The binder, a small three-helix protein, covers a mostly nonpolar patch on a thioesterase from Bacillus (the sequence may be one domain of it). On the target, Val35 and Tyr39 from a helix join Met97, Met99, Phe101, Ile115 and Leu116 from neighboring strands. Charged residues, including Glu31, Asp114 and Lys117, lie around this patch. Every structure here is a model, and every change in binding is a computer's estimate, not a laboratory measurement.

Target sequence: MQSKKEHLYHFTNVLDFEYICLEKKGLGFPELEEVMFSYVLSMPQGTLEFKECWISREYVEGEELRTVQVTFEDSKIKKAVRLWGSKRNIDGKVLAMTMDFLNLETKELEYEMDILKVAQKN

In the starting design, helix 1 lays Leu15 and Leu19 over the nonpolar patch. Helix 2 brings Asn37, Asp40 and Lys44 to the strand edge around Asp114 and Lys117, and helix 3 reaches Tyr111 and Met113. This design is the first template.

Starting binder: MKVMSEEQREVARNLLRPLFRILEEDGYSAEELFEDNVEDYEEKLASGEITPEQFEERIEILREVIEQ

Predicted complex (target, then binder):
């Protein structure tokens, strides 16, 4: 059974994403959103185009996670490229980040690569 | 499962390079991040979740990102 996922924010414009990141920074918003926003701004100019960002909440084994998902489209390779990461809500540390290539029309997953995993100690 | 095309690999490098720079600025060790990812990829290779070809391309991309 999959975890229940609750969508908190949806942005289709990078400037709206920036605005929320700046507004939330002083309220204890997690490092993940700032990393993802800085990342969107630092992307090389080319064929990638920002399309949307979702910020969501879900529970996994009783622990609340925050998920940030950013989607780009690349007209040259005709794929959607999605970068997403999650963190524990309690301490804000990034737990994992994943890159996906999706079919542009169907949004079916064509390739997935984990690009960050942080070991956790109990 | 497929491997990435050269164009997809270039996109992956362009996505990952700035990400690792930002994480280093936030205090993450690039070497530790690389080693943690390698351990994860080794587990996925052993379980069959990824192919040997996918394993090799992921390692190659991470090295290029960290060393550049």
């Amino acid at each position: 059974m999959q975890s229940k996922k609750e969508h908190l924010y949806h942005f289709t414009n990078v400037l709206d994403f920036e605005y929320i990141c700046l507004e939330k920074k002083g309220l204890g918003f997690p490092e993940l959103e700032e990393v993802m926003f800085s990342y969107v701004l630092s992307m090389p100019q080319g064929t990638l185009e920002f399309k949307e960002c979702w910020i969501s909440r879900e529970y996994v084994e009783g622990e609340e996670l925050r998920t940030v998902q950013v989607t780009f489209e690349d007209s040259k390779i005709k794929k959607a490229v999605r970068l997403w990461g999650s963190k524990r809500n309690i301490d804000g540390k990034v737990l994992a980040m994943t890159m996906d290539f999706l079919n542009l029309e169907t949004k079916e997953l064509e390739y997935e690569m984990d690009i960050l995993k942080v070991a956790q100690k109990n | 499962m497929k491997v990435m095309s050269e164009e997809q690999r270039e996109v992956a490098r362009n996505l990952l390079r700035p990400l690792f720079r930002i994480l280093e600025e936030d205090g993450y060790s690039a070497e530790e991040l690389f080693e943690d990812n390698v351990e994860d990829y080794e587990e996925k290779l052993a379980s069959g979740e990824i192919t040997p070809e996918q394993f090799e391309e992921r390692i190659e991309i991470l090295r290029e990102v960290i060393e550049q």

## Trial 1: positions 15 and 19

What should follow from Leu15 to Arg and Leu19 to Glu, both on helix 1? In the template, Leu15 packs against the target's Tyr39, Met43, Phe72 and Met99, and its backbone hydrogen-bonds to Tyr39. Leu19 packs against Tyr39 and Met97.

Result: The calculation strongly disfavors the mutant, so the template stays. No reliable placement emerges, and new contacts cannot be read. A likely reason is that both substitutions put charge where the target offers mainly nonpolar surface.

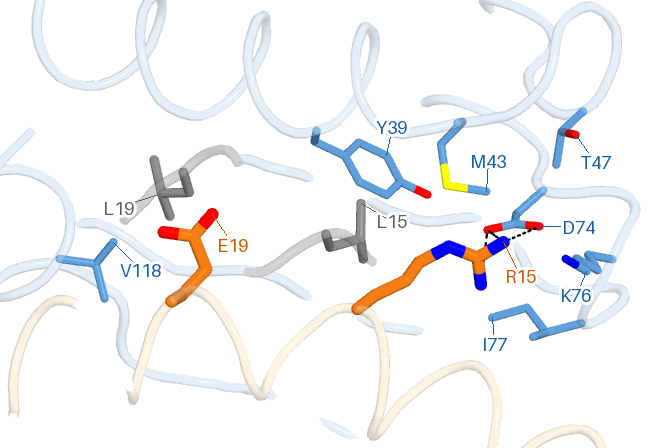
Leu15 to Arg and Leu19 to Glu, with the old side chains in gray, the new ones in orange and target residues, including Tyr39 and Met43, in blue. Here and below, any dashes link polar atoms that lie close in one sampled model; the text follows the consensus of the predictions, so the two can differ.

## Trial 2: positions 4, 16 and 57

The next mutant combines Met4 to Ala, Leu16 to Tyr and Glu57 to Pro. Met4, in the leading loop, packs on the target's Phe101 and Tyr111. Leu16, on helix 1, touches Ile115, and Glu57, on helix 3, hydrogen-bonds to Tyr111. Can the interface absorb all three?

Result: Predicted binding is far weaker, and the template is kept. Again the model settles on no dependable arrangement. Proline tends to disrupt helices, so Glu57 to Pro may contribute, though the three effects cannot be separated.

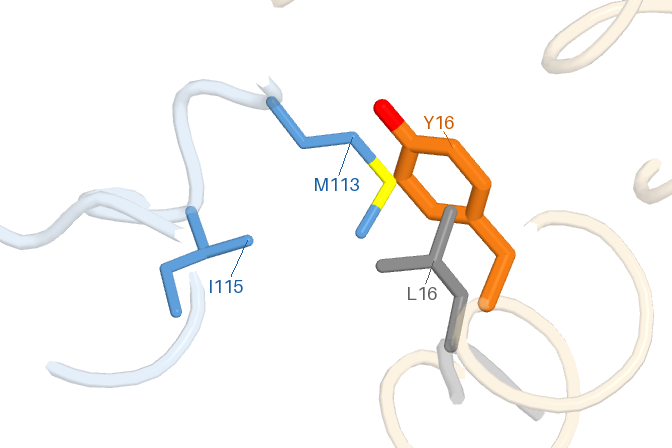
Leu16 to Tyr, shown with the target's Met113 and Ile115.

## Trial 3: positions 8 and 18

Consider Gln8 to Glu with Pro18 to Ala, both on helix 1. Gln8 packs on the target's Phe101, and Pro18 packs on Tyr39. Does the pair help or hurt?

Result: The mutant scores far above the template and replaces it. Glu8 keeps Phe101, adds Ile77 and forms a salt bridge with the target's Lys79, while Ala18 now meets Val35. The binder also shifts, bringing Leu15 and Leu19 against Val35. The new pairing of opposite charges may help, but neither substitution can be given the credit alone.

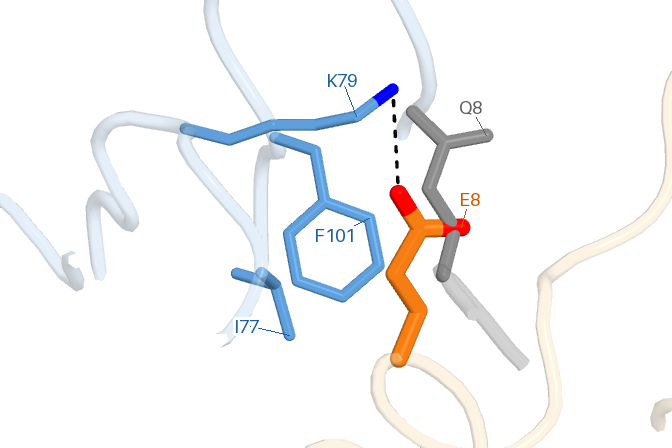
Gln8 to Glu, shown with the target's Ile77, Lys79 and Phe101.

## Trial 4: positions 2, 19 and 58

Now Lys2 becomes Pro, Leu19 becomes Ala and Arg58 becomes Gln. Lys2, in the loop, only grazes the target's Glu110 and Tyr111. Leu19 packs on Val35, Met97, Ile115 and Leu116. Arg58, on helix 3, packs on Met113 and hydrogen-bonds to Tyr111 and, through its side chain, to the backbone of Glu112. What is the net effect?

Result: This combination is predicted to diminish binding greatly; the template stands. Pro2 gains a hydrogen bond from its own backbone to Tyr111, and Gln58 loses only the bond to Tyr111. Ala19, however, keeps just Ile115. The smaller side chain probably leaves nonpolar surface poorly covered.

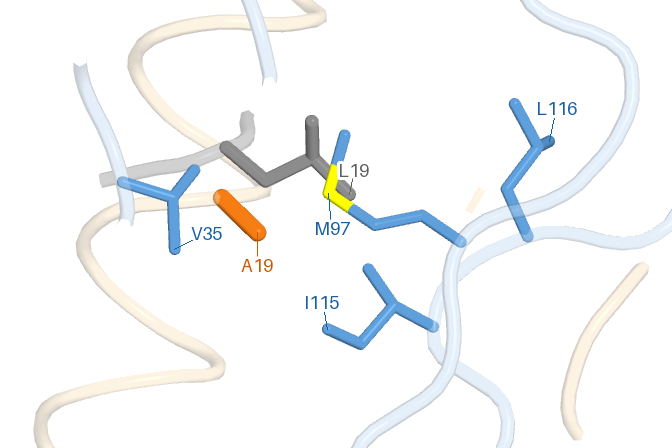
Leu19 to Ala, shown with the target's Val35, Met97, Ile115 and Leu116.

## Trial 5: positions 7, 12 and 36

How does the interface respond to Glu7 to Ser, Ala12 to Glu and Asp36 to Ser? Glu7 and Ala12 are on helix 1: the first sits lightly near the target's Lys76 and Ile77, the second packs on Met99. Asp36, on helix 2, lies at the margin near Lys117, Val118 and Ala119.

Result: The mutant scores below the template, which is retained. Ser7 packs on Lys76, Ser36 stays marginal, and Glu12 lies against Phe101 and Met113. The binder shifts, and Met4 loses both Phe101 and Tyr111. Placing a charge at position 12, among nonpolar residues, is a plausible cause.

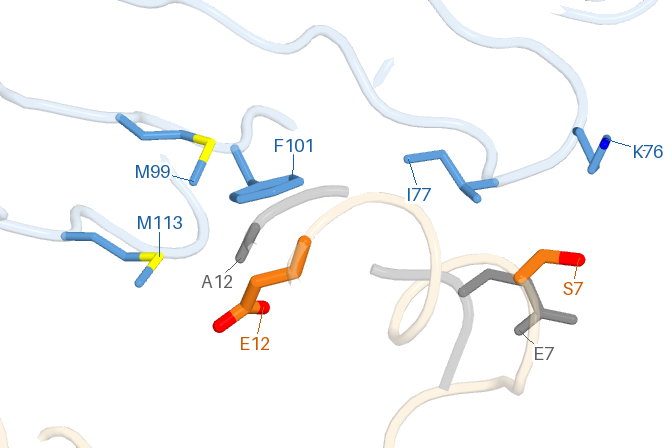
Ala12 to Glu and Glu7 to Ser, shown with target residues including Lys76, Met99, Phe101 and Met113.

## Trial 6: positions 37 and 40

Two neighbors on helix 2 change: Asn37 to Val and Asp40 to His. The Asn37 side chain hydrogen-bonds to the target's backbone at Ile115 and Lys117. Asp40 packs on Lys117 but sits near the like-charged Asp114. Which matters more, the bonds lost or the repulsion relieved?

Result: The complex is predicted to be strongly destabilized, and the template remains. His40 does gain a hydrogen bond to Asp114. Val37 merely packs on Ile115, since its nonpolar side chain cannot replace the hydrogen bonds of asparagine, and that loss probably weighs heavily.

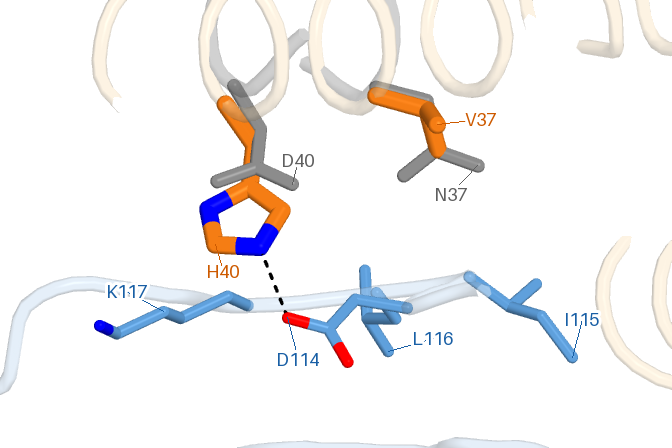
Asn37 to Val and Asp40 to His, shown with the target's Asp114, Ile115, Leu116 and Lys117.

## Trial 7: positions 11, 16 and 25

On helix 1, Val11 to Ile, Leu16 to Met and Glu25 to Arg are made together. Val11 packs on the target's Tyr39, Ile77 and Phe101, and Leu16 packs on Ile115. Glu25 has no steady partner. Where does the balance fall?

Result: Predicted binding is stronger, and this mutant becomes the template. Ile11 keeps Tyr39 and Ile77 but not Phe101, and Met16 still meets Ile115. Arg25 forms a salt bridge with the target's Glu34. That attraction is a reasonable explanation, although the trial does not isolate it.

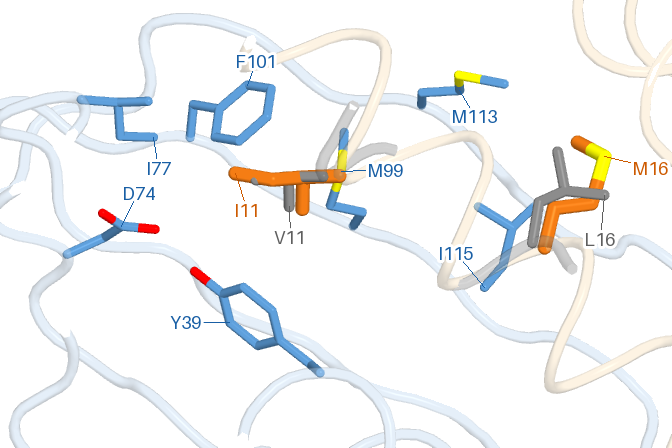
Val11 to Ile and Leu16 to Met, shown with target residues including Tyr39, Ile77, Phe101 and Ile115.

## Trial 8: positions 2, 28 and 58

What if Lys2 becomes Arg, Tyr28 becomes Ile and Arg58 becomes Gln? Lys2 makes only slight contact with the target's Tyr111. Tyr28, in a loop, packs on Lys93, and its side chain hydrogen-bonds to the backbone of Val94. Arg58 packs on Met113 and hydrogen-bonds to Tyr111 and the backbone of Glu112.

Result: The calculation favors the mutant, which takes over as template. Arg2 forms a salt bridge with Glu110, though it also lies near the like-charged Lys79. Ile28 has no steady contact, and Gln58 keeps Tyr111 and Met113 but loses the Glu112 bond. Glu8 gives up its salt bridge with Lys79. The gain may rest partly on the new charge pair at Arg2.

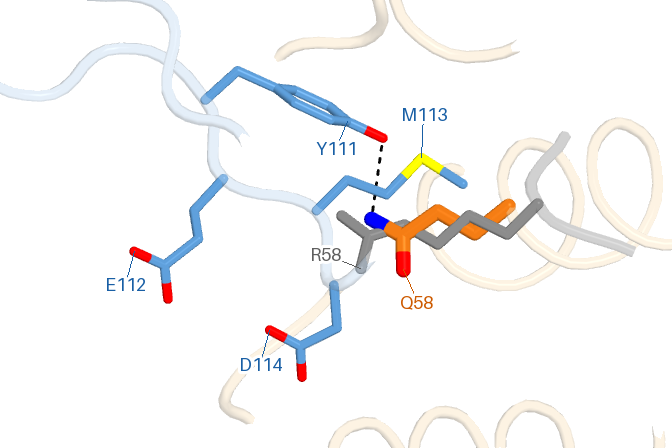
Arg58 to Gln, shown with the target's Tyr111, Glu112, Met113 and Asp114.

## Trial 9: positions 11, 23 and 57

Take Ile11 to Glu, Leu23 to Trp and Glu57 to Leu. Ile11 packs on the target's Tyr39, Ile77 and Phe101. Leu23, also on helix 1, lies at the fringe near Val94 and Leu116, while Glu57 hydrogen-bonds to Tyr111. Does this redistribution of charge and bulk suit the target?

Result: The mutant scores far below the template, which is unchanged. The modelled complex is too uncertain to supply new contacts. Glutamate at position 11 probably suits its largely nonpolar surroundings poorly.

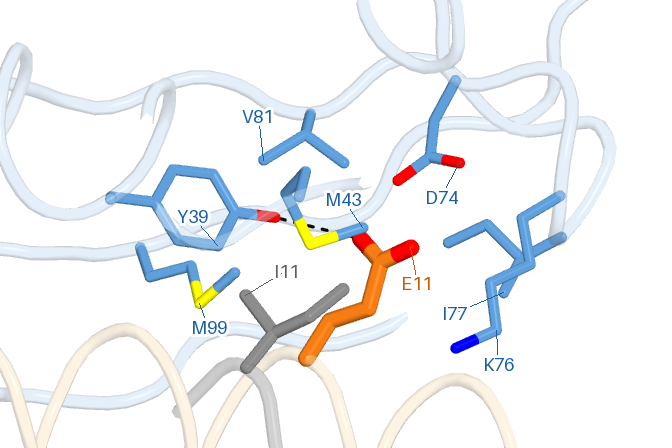
Ile11 to Glu, shown with target residues including Tyr39, Ile77 and Met99.

## Trial 10: positions 16, 25 and 40

Met16 to Trp and Arg25 to His alter helix 1, and Asp40 to Glu alters helix 2. Met16 packs on the target's Ile115, and Arg25 pairs with Glu34. Asp40 packs on Lys117 and Asp114, despite sharing the latter's charge. Is a larger aromatic worth the other changes?

Result: Binding is predicted to fall sharply, so the template stays. Trp16 reaches Met113 as well as Ile115, but His25 has no steady contact and Glu40 packs only on Lys117. Asn37 also loses its bond to the backbone of Ile115. Loss of the Arg25 salt bridge may contribute, without clearly explaining so large a drop.

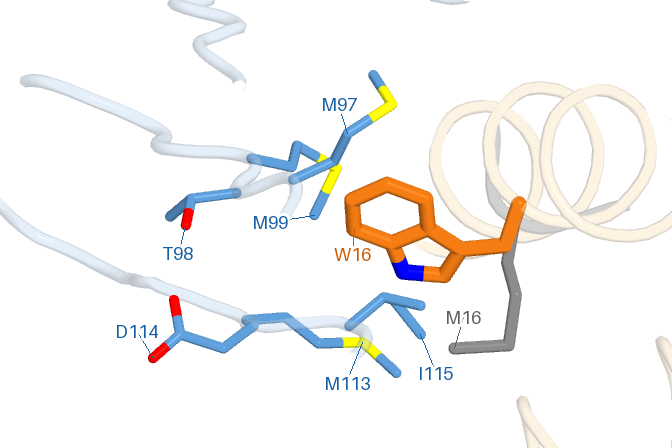
Met16 to Trp, shown with target residues including Met97, Met99, Met113 and Ile115.

## Trial 11: positions 4 and 12

Both Met4 and Ala12 now become Val. Met4 packs on the target's Phe101 and Tyr111, and Ala12 rests on Met99. Does valine serve at both places?

Result: The calculation disfavors this mutant by a wide margin, leaving the template in place. Val12 keeps Met99 and adds Phe101 and Met113, so contacts at that position do not explain the decline. Val4 retains Tyr111 but not Phe101; its shorter side chain may be part of the cause.

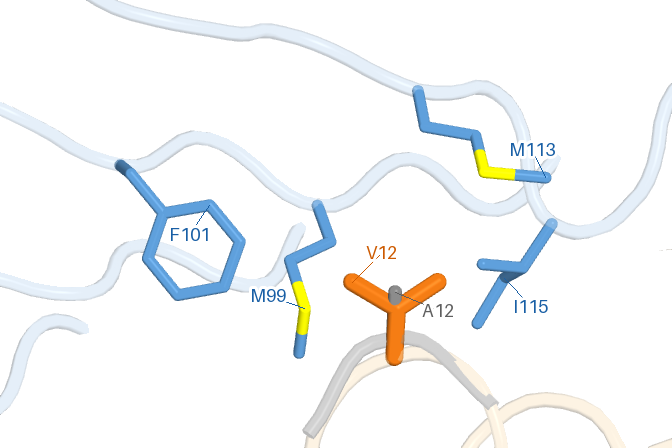
Ala12 to Val, shown with the target's Met99, Phe101, Met113 and Ile115.

## Trial 12: positions 11, 36 and 58

How does the template fare with Ile11 to Thr, Asp36 to Ala and Gln58 to Lys? Ile11 packs on the target's Tyr39, Ile77 and Phe101, and Asp36 on Val118 and Ala119. Gln58 packs on Met113 and hydrogen-bonds to Tyr111.

Result: Predicted binding is much weaker, and the template holds. Lys58 keeps Tyr111 and gains a side-chain bond to the backbone of Glu112, but loses Met113. Ala36 is left at the margin, and Thr11 keeps only Tyr39. Threonine is smaller and more polar than isoleucine, a likely disadvantage here.

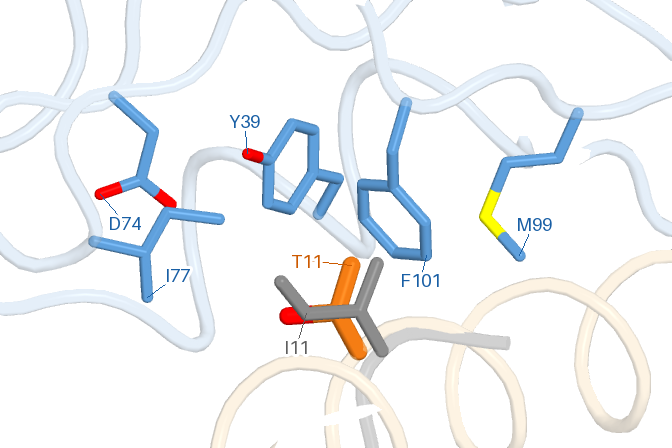
Ile11 to Thr, shown with target residues including Tyr39, Ile77 and Phe101.

## Trial 13: positions 15, 36 and 39

Leu15 to Phe is joined by Asp36 to Leu and Glu39 to Arg on helix 2. Leu15 packs on the target's Val35, Tyr39 and Met99, and Asp36 on Val118 and Ala119. Glu39 lies only loosely near Ala119. Would more nonpolar bulk help?

Result: The mutant is predicted to bind far less well, and the template is retained. Phe15 meets Tyr39 and Leu83 but loses Val35 and Met99. Leu36 has only marginal contacts, and Arg39 is no better placed than Glu39. The bulkier aromatic ring probably fits less well in leucine's place.

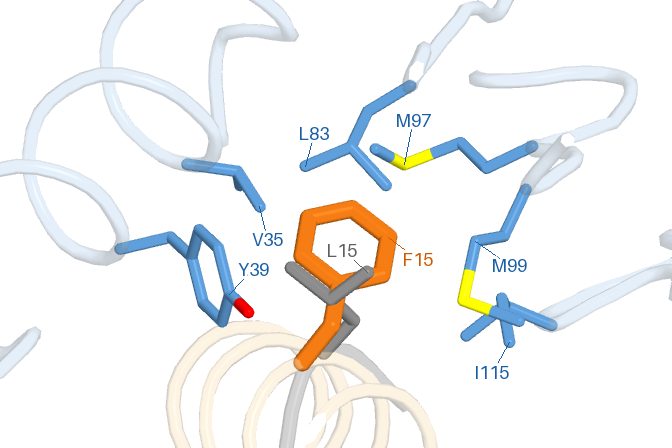
Leu15 to Phe, shown with target residues including Val35, Tyr39, Leu83 and Met99.

## Trial 14: positions 12, 39 and 57

Next come Ala12 to Pro, Glu39 to Ser and Glu57 to Arg. Ala12 packs on the target's Met99, Glu39 is peripheral near Ala119, and Glu57 hydrogen-bonds to Tyr111. What does the complex tolerate?

Result: It is predicted to be heavily destabilized, and the template does not change. The model gives no trustworthy placement from which to read contacts. Proline within helix 1 is a plausible culprit, because it tends to break helical structure.

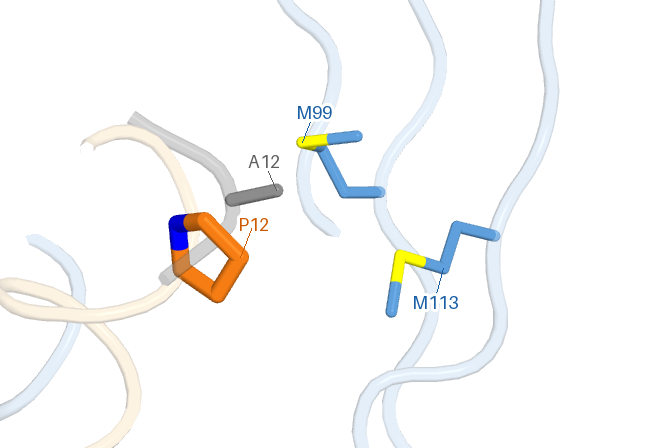
Ala12 to Pro, with the mutant laid onto the earlier design's pose, shown with the target's Met99 and Met113.

## Trial 15: positions 7, 33 and 57

Three modest changes are combined: Glu7 to Gln, Leu33 to Met and Glu57 to Thr. Glu7 packs on the target's Ile77, Leu33 lies at the edge of Leu116, and Glu57 hydrogen-bonds to Tyr111. Does similarity make them harmless?

Result: The mutant scores far below the template, which survives. Gln7 and Met33 keep essentially the old contacts, while Thr57 makes only slight contact with Tyr111. The lost hydrogen bond may matter, but the contacts do not fully account for the size of the drop.

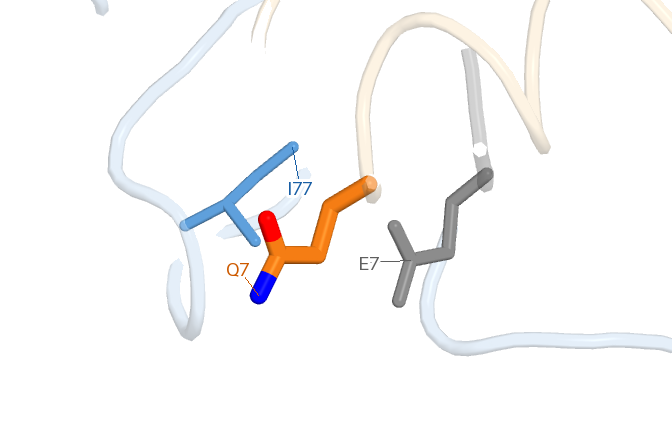
Glu7 to Gln, shown with the target's Ile77.

## Trial 16: positions 22 and 33

Finishing helix 1's acidic side, Ile22 becomes Arg, while Leu33 on helix 2 becomes Phe. Ile22 packs on the target's Glu31 and Glu34; Leu33 lies marginally near Leu116. Do charge and aromatic bulk add anything?

Result: Predicted binding is essentially unchanged, so the template is kept. Arg22 retains both contacts and adds a salt bridge with Glu34, and Phe33 now packs on Leu116. Since Arg25 already pairs with Glu34, a second positive charge may bring little extra benefit.

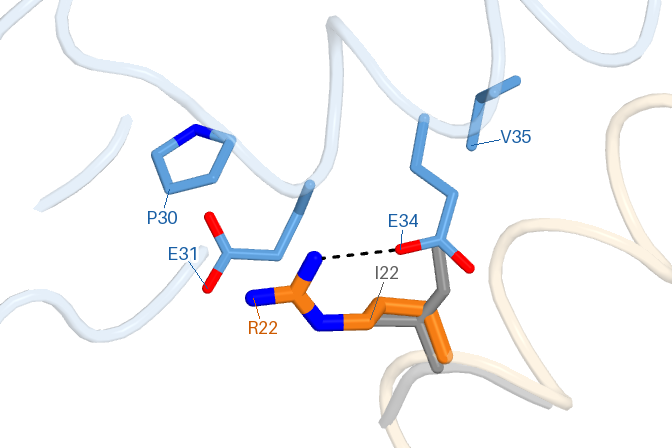
Ile22 to Arg, shown with the target's Pro30, Glu31, Glu34 and Val35.

## Trial 17: positions 2, 16 and 19

Finally for this question, Arg2 becomes Ser, Met16 becomes Phe and Leu19 becomes Pro. Arg2 forms a salt bridge with the target's Glu110, Met16 packs on Ile115, and Leu19 covers Val35, Met97, Ile115 and Leu116. Can new packing compensate for what is removed?

Result: The prediction is much weaker binding, and the template remains. Ser2 has no steady contact. Phe16 turns to Met99, Tyr111 and Met113, and Pro19 to Met99, Met113 and Ile115, as the binder shifts. Proline may disturb helix 1, though the other two substitutions could also contribute.

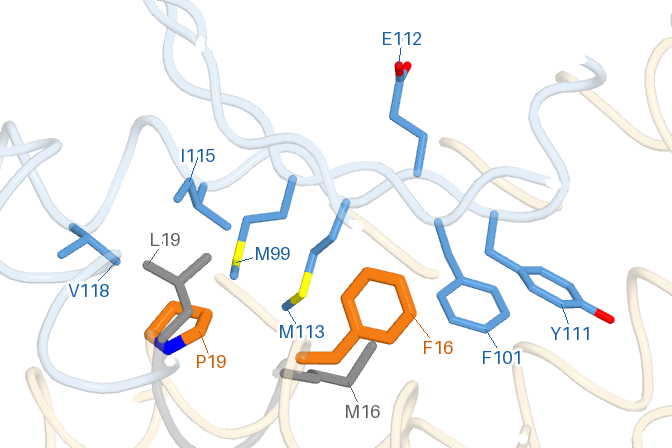
Leu19 to Pro and Met16 to Phe, with the old binder laid onto the new pose, shown with target residues including Met99, Tyr111, Met113 and Ile115.

## The final design

The best design is the mutant from Trial 8, which also carries the substitutions from Trials 3 and 7. Its predicted binding is far stronger than the starting design's.

Final binder: MRVMSEEEREIARNLMRALFRILERDGISAEELFEDNVEDYEEKLASGEITPEQFEEQIEILREVIEQ

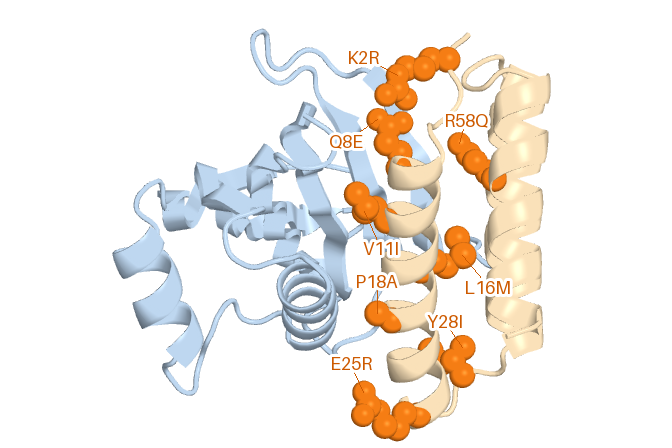
The whole final complex, with the target in pale blue, the binder in pale orange and the side chains that differ from the start as orange spheres.

## What this target wants from a binder

The predictions favor a nonpolar face on helix 1. Leu15 and Leu19 cover the patch around Val35, Tyr39, Met97 and Met99, and every replacement tried at either position belongs to a losing mutant. Ile11 suits Tyr39, Ile77 and Phe101 better than threonine or glutamate appears to. Small Ala12 is best left alone, and Met16 is favored over the aromatics tried there. Since every trial combines substitutions, these remain inferences about positions, not isolated effects.

Around that face, matched polarity seems useful. Arg25 answers the target's Glu34, and Arg2 answers Glu110. Asn37 supplies side-chain hydrogen bonds to the strand backbone, while Glu57 bonds to Tyr111; mutants that replace either one score far lower. Position 58 is less clear, because glutamine appears in both a losing and a winning combination.

What the predictions advise against is charge within the nonpolar patch, shortened side chains at positions 4 and 19, and proline inside the helices. Extra contacts alone are no guarantee: Val12 and Trp16 gain some in mutants that score far worse.